# Fitting a nanobody to a DeoR-like protein

The nanobody covers a mostly helical surface near the N-terminus of its target, a DeoR-like protein with a helix-turn-helix domain from Bacteroidota. Leucines there offer a hydrophobic patch among charged and polar side chains. All structures and binding outcomes here are predicted rather than measured.

Target: MLKGERQALILSKLQEDKKVLSSDLSMQLNVSEDTIRRDLKELASEGKLLKVHGGAIITSQNLYAYKENEIYDHDKKL

Starting binder: QVQLVETGGGLVQPGGSLRLSCTASGFNLSSKIRTWYRQAPGKQRELVAVIYPSGRTTNYTDSVRGRFTISRDNTKNMVYLQMNSLKPEDTAVYYCNVFLDRSWGQGTQVTVSS

Numbering is sequential along each chain, not by an antibody scheme. Initially, binder Ile33, Val50, Tyr52 and Phe99 gather around target Leu9, while binder Lys32, Arg65 and Arg102 form salt bridges with target Glu16, Glu5 and Asp24, respectively. Each design changes the incumbent, the best binder so far.

## Design 1

With Pro53 to Ser, Arg56 to Gly and Arg102 to Asn, is predicted binding stronger or weaker? Weaker, so the starting binder stays.

No reliable pose emerges. Of the three original residues, only Arg102 holds a steady contact. Neutral asparagine cannot replace its salt bridge to target Asp24, which may contribute to the loss.

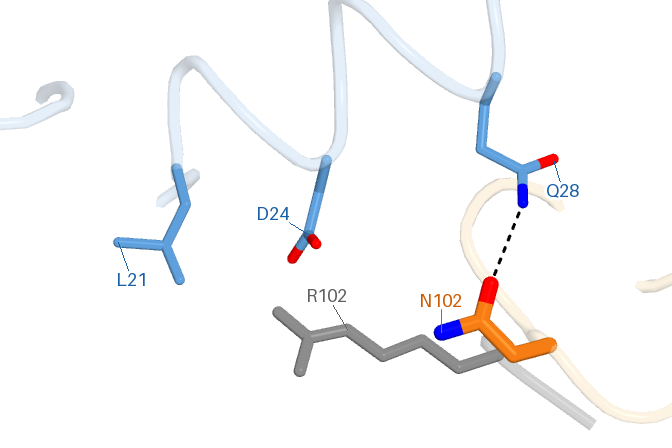
Arg102 to Asn beside target Leu21, Asp24 and Gln28, with the old side chain gray, the new orange and target residues blue. Each close-up shows one of several predicted models, with close polar atoms joined by dashes; the text follows the consensus of the predictions, so the two can differ.

## Design 2

Do Ser31 to His, Asn59 to Tyr and Asp101 to Asn weaken the modelled interaction? No, it tightens, and this design becomes the incumbent.

Each position keeps its target partner: His31 grazes Glu16, Tyr59 rests against Glu5, and Asn101 hydrogen-bonds through its backbone to Gln28. Binder Tyr52 moves its hydrogen bond from the target's Leu9 backbone to Ser12. These similar contacts do not explain the gain.

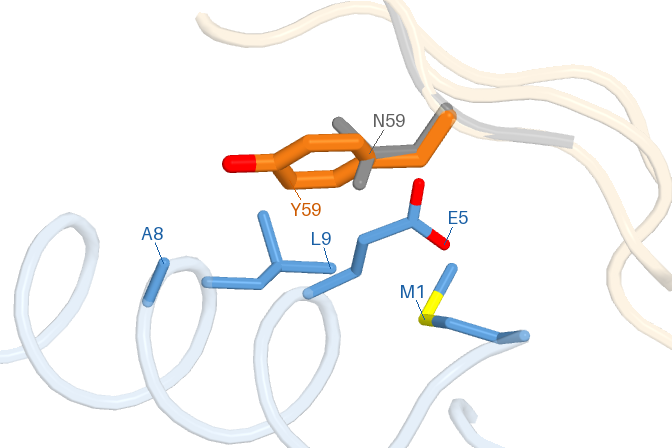
Asn59 to Tyr beside target Met1, Glu5, Ala8 and Leu9.

## Design 3

With Arg56 to Val and Arg102 to Ser, is the binder predicted to become less sticky? Yes, far less sticky.

The binder cannot be placed with confidence. Arg56 has no stable contact to lose, so suspicion again falls on removing Arg102, the partner of target Asp24.

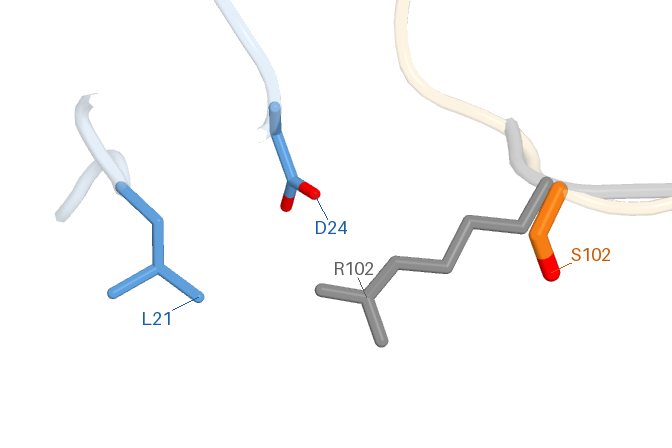
Arg102 to Ser beside target Leu21 and Asp24.

## Design 4

Do Arg56 to Ile, Tyr59 to Asn and Arg102 to Lys make a stronger or weaker predicted binder? A weaker one.

The pose shifts. Lys102 pairs with target Glu16 instead of Asp24, Asn59 meets target Met27 instead of Glu5, and position 56 still lacks a steady partner. Keeping a positive charge at 102 is not enough to preserve the arrangement here.

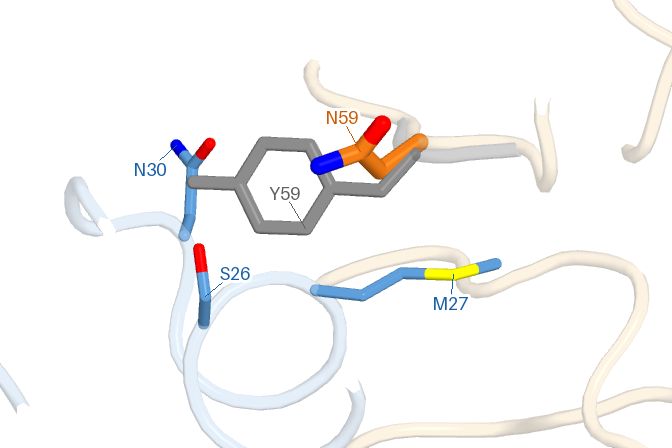
Tyr59 to Asn near target Ser26, Met27 and Asn30, with the old binder overlaid on the new pose.

## Design 5

Do Ile33 to Tyr, Phe99 to Asn and Leu100 to Arg weaken the computed interaction? Yes, severely.

No dependable pose remains. In the incumbent, these three hydrophobic residues cover target Leu9, Leu25, Leu29 and Lys13. Polar replacements probably suit the leucines poorly, and arginine may repel the lysine.

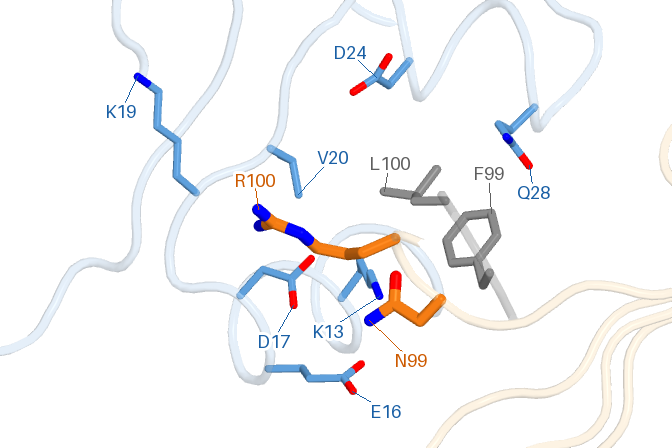
Leu100 to Arg and Phe99 to Asn, overlaid on the earlier pose near target Lys13, Asp24 and Gln28.

## Design 6

With Arg56 to Val, Tyr59 to Gly and Leu100 to Phe, does predicted stickiness fall? No, it rises, and all three changes carry forward.

Phe100 offers a broader surface to the same target residues, Lys13, Asp24, Leu25 and Gln28. Gly59 only brushes target Met1 and Glu5, and Val56 has no lasting contact. Binder Leu47 and Arg65 gain packing against target Leu29 and Leu2, although binder Tyr52 loses target Ser12. Fuller packing at 100 or less crowding at 59 could explain the gain.

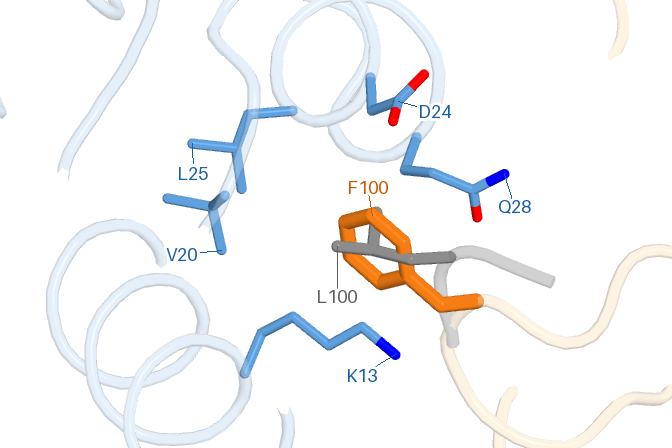
Leu100 to Phe among target Lys13, Asp24, Leu25 and Gln28.

## Design 7

With Gly59 to Arg, Phe99 to Tyr and Phe100 to Ser, is modelled binding stronger or weaker? Much weaker.

The binder sits differently, with Arg59 reaching target Ser26, Met27 and Asn30. Tyr99 still touches target Leu9 and Leu29, but Ser100 trades the ring's broad packing for a hydrogen bond to target Ser12, probably a poor exchange.

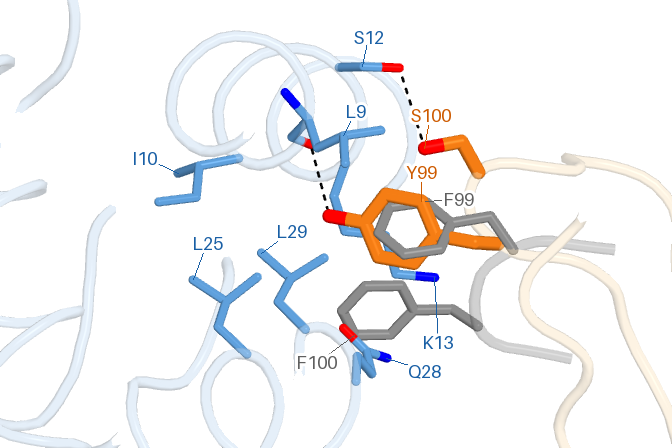
Phe99 to Tyr and Phe100 to Ser near target Leu9, Ser12, Lys13 and Leu29.

## Design 8

Do Val50 to Met, Tyr52 to Thr and Phe100 to Met weaken the predicted interaction? Yes, they do.

Both methionines keep their predecessors' partners, but the shorter Thr52 gives up target Leu9 and only skims Ser12. Binder Arg45 and Leu47 also lose backbone hydrogen bonds to target Asn30. These losses may outweigh the extra packing that binder Ile33 gains.

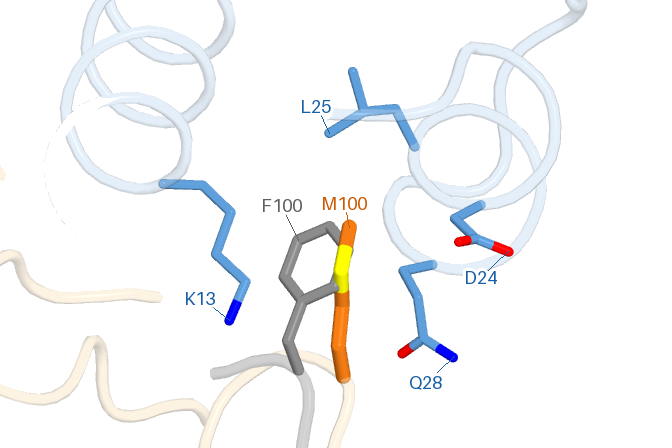
Phe100 to Met among target Lys13, Asp24, Leu25 and Gln28.

## Design 9

With Gly59 to Asn, Phe100 to Leu and Arg102 to Tyr, is the binder expected to be less sticky? Yes, by a wide margin.

In an altered pose, Asn59 meets target Met27, Leu100 lies against target Ser12 and Lys13, and Tyr102 touches target Glu16. Asn59 and Leu100 both fit the starting pose, so replacing Arg102 is the likelier disturbance.

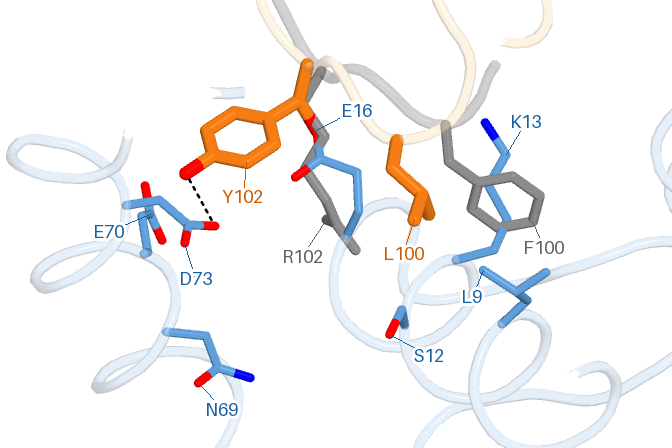
Phe100 to Leu and Arg102 to Tyr near target Ser12, Lys13 and Glu16, with the old binder overlaid on the new pose.

## Design 10

Do Ile33 to Gly and Gly59 to Thr make predicted binding stronger or weaker? Far weaker.

No convincing pose forms. Gly33 has no side chain to cover target Leu9, while threonine adds a branched one near target Met1 and Glu5. Either a cavity or crowding could be responsible.

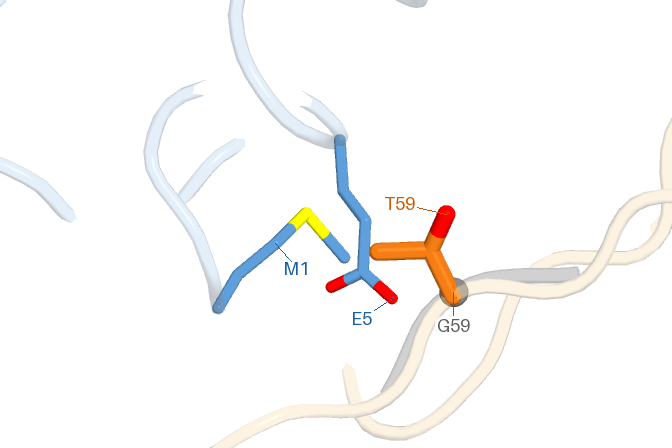
Gly59 to Thr, overlaid on the earlier pose near target Met1 and Glu5.

## Design 11

Do Tyr52 to Leu and Phe100 to Ile weaken the modelled interaction? No, it tightens, giving a new incumbent.

Leu52 forgoes a hydrogen bond but nestles against target Ala8, Leu9 and Ser12. Ile100 keeps target Lys13, Asp24 and Gln28 while losing Leu25. Binder Ile33 adds packing with target Ser12 and Lys13 and a backbone hydrogen bond to Glu16, suggesting that the smaller side chains let it settle closer. The gain comes even though binder Arg102 loses its salt bridge.

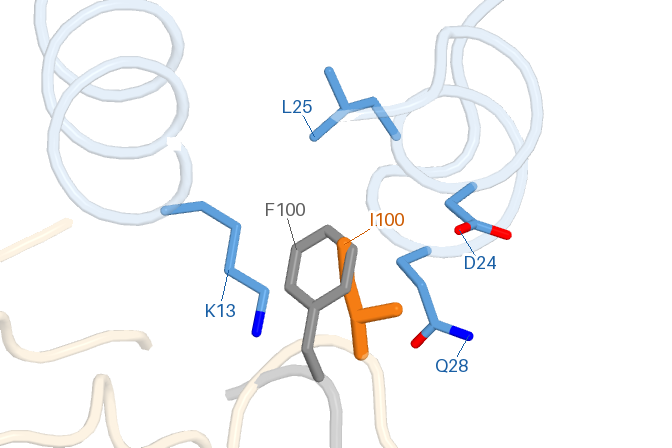
Phe100 to Ile among target Lys13, Asp24, Leu25 and Gln28.

## Design 12

With Ile33 to Val, Pro53 to Ser and Gly59 to Gln, does computed stickiness drop? Yes, sharply.

The shorter Val33 loses packing against target Lys13 and Glu16. Ser53 and Gln59 add hydrogen bonds to target Ser12 and Glu5, but binder Tyr60, Asp62 and Arg65 lose contacts with target Glu5, Met1 and Leu2. The new bonds apparently cannot make up for the poorer fit.

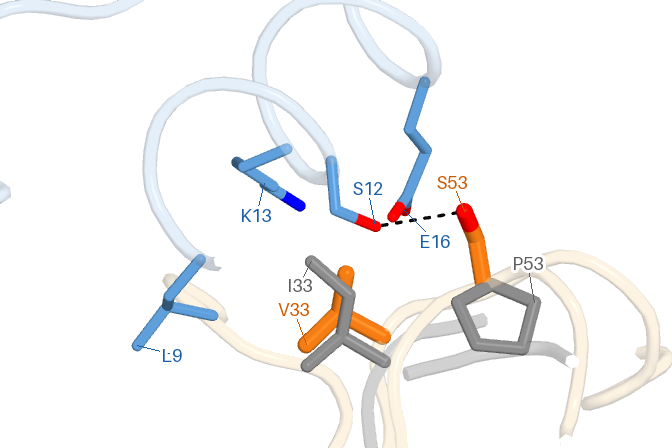
Ile33 to Val and Pro53 to Ser beside target Leu9, Ser12, Lys13 and Glu16.

## Design 13

With Leu52 to Tyr and Gly59 to Phe, is the binder predicted to be stronger or weaker? Much weaker.

Tyr52 touches target Leu9, Ser12, Glu68 and Ile71, and Phe59 covers target Glu5, Ala8 and Leu9. Yet binder Ile33 loses the contacts it gains in design 11, perhaps because the rings prop it away. As in design 12, binder Arg102 regains its salt bridge without rescuing the result.

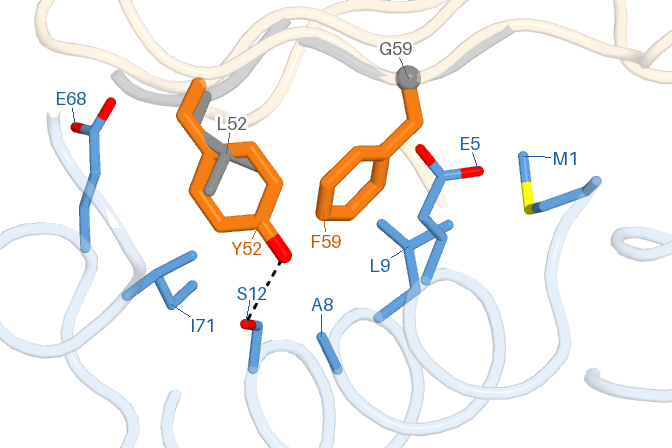
Leu52 to Tyr and Gly59 to Phe near target Glu5, Leu9, Ser12 and Ile71, with the old binder overlaid on the new pose.

## Design 14

Do Ile33 to Met, Thr58 to Pro and Gly59 to Arg weaken the predicted interaction? Yes, greatly.

The pose is uncertain, so explanations are tentative. Flexible methionine may fit the target's Leu9 to Glu16 stretch less well than isoleucine, proline may distort the binder's backbone, and arginine may crowd the target's N-terminus.

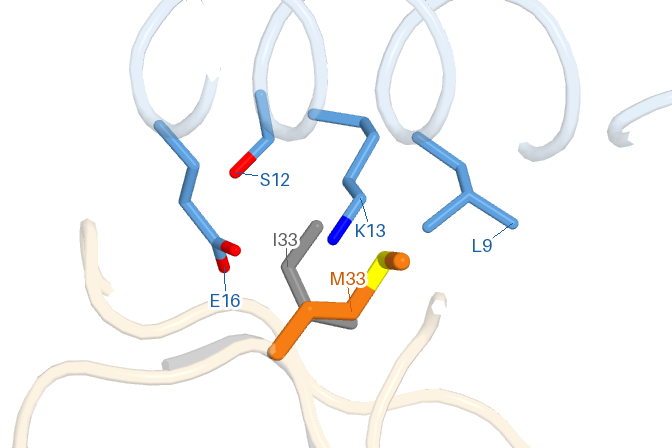
Ile33 to Met, overlaid on the earlier pose near target Leu9, Ser12, Lys13 and Glu16.

## Design 15

With Lys32 to Trp, Leu52 to Tyr and Phe99 to Tyr, is the modelled binder less sticky? Yes, far less.

It finds no trustworthy placement. Tryptophan cannot form the salt bridge to target Glu16, and Tyr99 would bring a hydroxyl among target Leu9, Leu25 and Leu29. Either could hurt, as could the bulk of Tyr52.

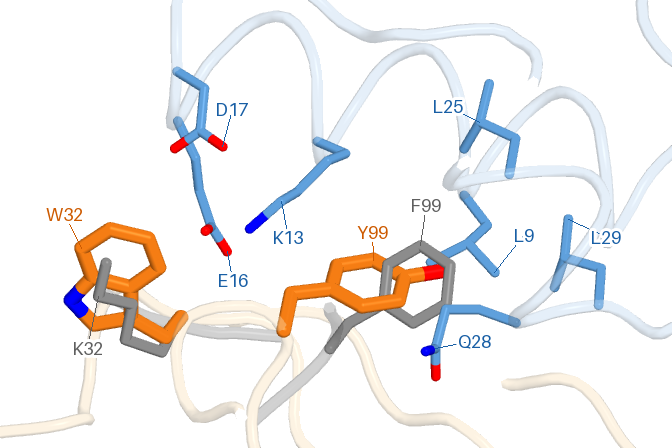
Phe99 to Tyr and Lys32 to Trp, overlaid on the earlier pose near target Leu9, Glu16, Leu25 and Leu29.

## Design 16

Do Ile33 to Val, Thr57 to Glu and Gly59 to Asp give stronger or weaker computed binding? Far weaker.

No clear pose results. Valine trims a well-packed side chain, and the new acids, at positions that graze target Ala8 and Glu5, may repel that glutamate.

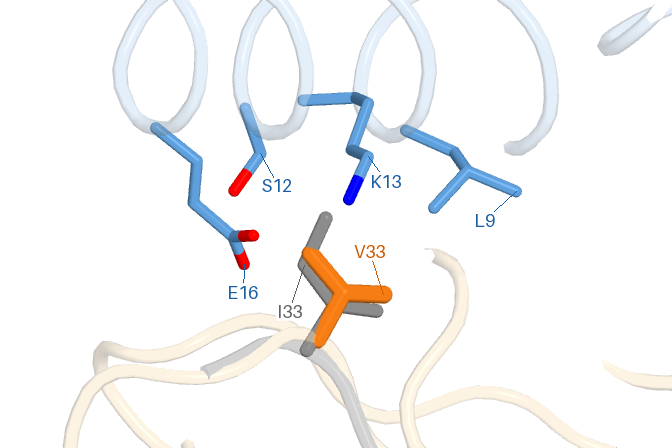
Ile33 to Val, overlaid on the earlier pose near target Leu9, Ser12, Lys13 and Glu16.

## What this target wants

Design 11 is the best overall, with a confidently modelled interface and far better predicted binding than the start. It carries Ser31 to His, Tyr52 to Leu, Arg56 to Val, Asn59 to Gly, Leu100 to Ile and Asp101 to Asn.

Final binder: QVQLVETGGGLVQPGGSLRLSCTASGFNLSHKIRTWYRQAPGKQRELVAVILPSGVTTGYTDSVRGRFTISRDNTKNMVYLQMNSLKPEDTAVYYCNVFINRSWGQGTQVTVSS

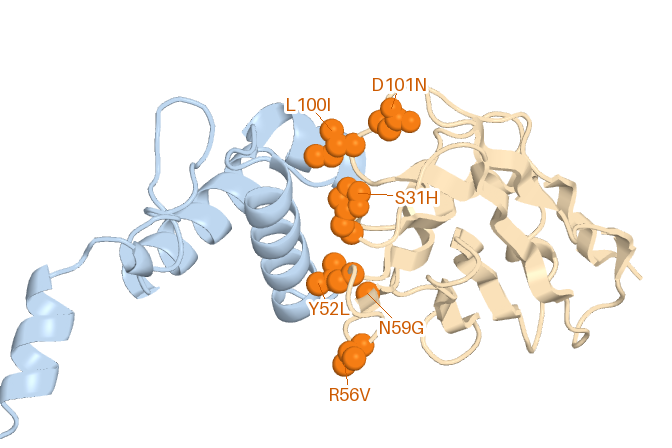
The final complex, with the target pale blue, the binder pale orange and side chains that differ from the start as orange spheres.

The predictions favor a hydrophobic center: binder Ile33, Val50, Leu52 and Phe99 around target Leu9, with Ile100 against target Lys13, Asp24 and Gln28. Around it, binder Lys32 and Arg65 supply positive charges for target Glu16 and Glu5, and binder Tyr37 hydrogen-bonds to target Gln28. Glycine at binder position 59 seems to let the neighboring framework reach the target's N-terminus.

No change is tested alone, so rules for single positions are inferences. Still, the predictions favor keeping binder Arg102, although its salt bridge is dispensable. They disfavor replacing the binder's Ile33 or Phe99, putting a polar or charged residue at 100, or giving Gly59 a side chain again.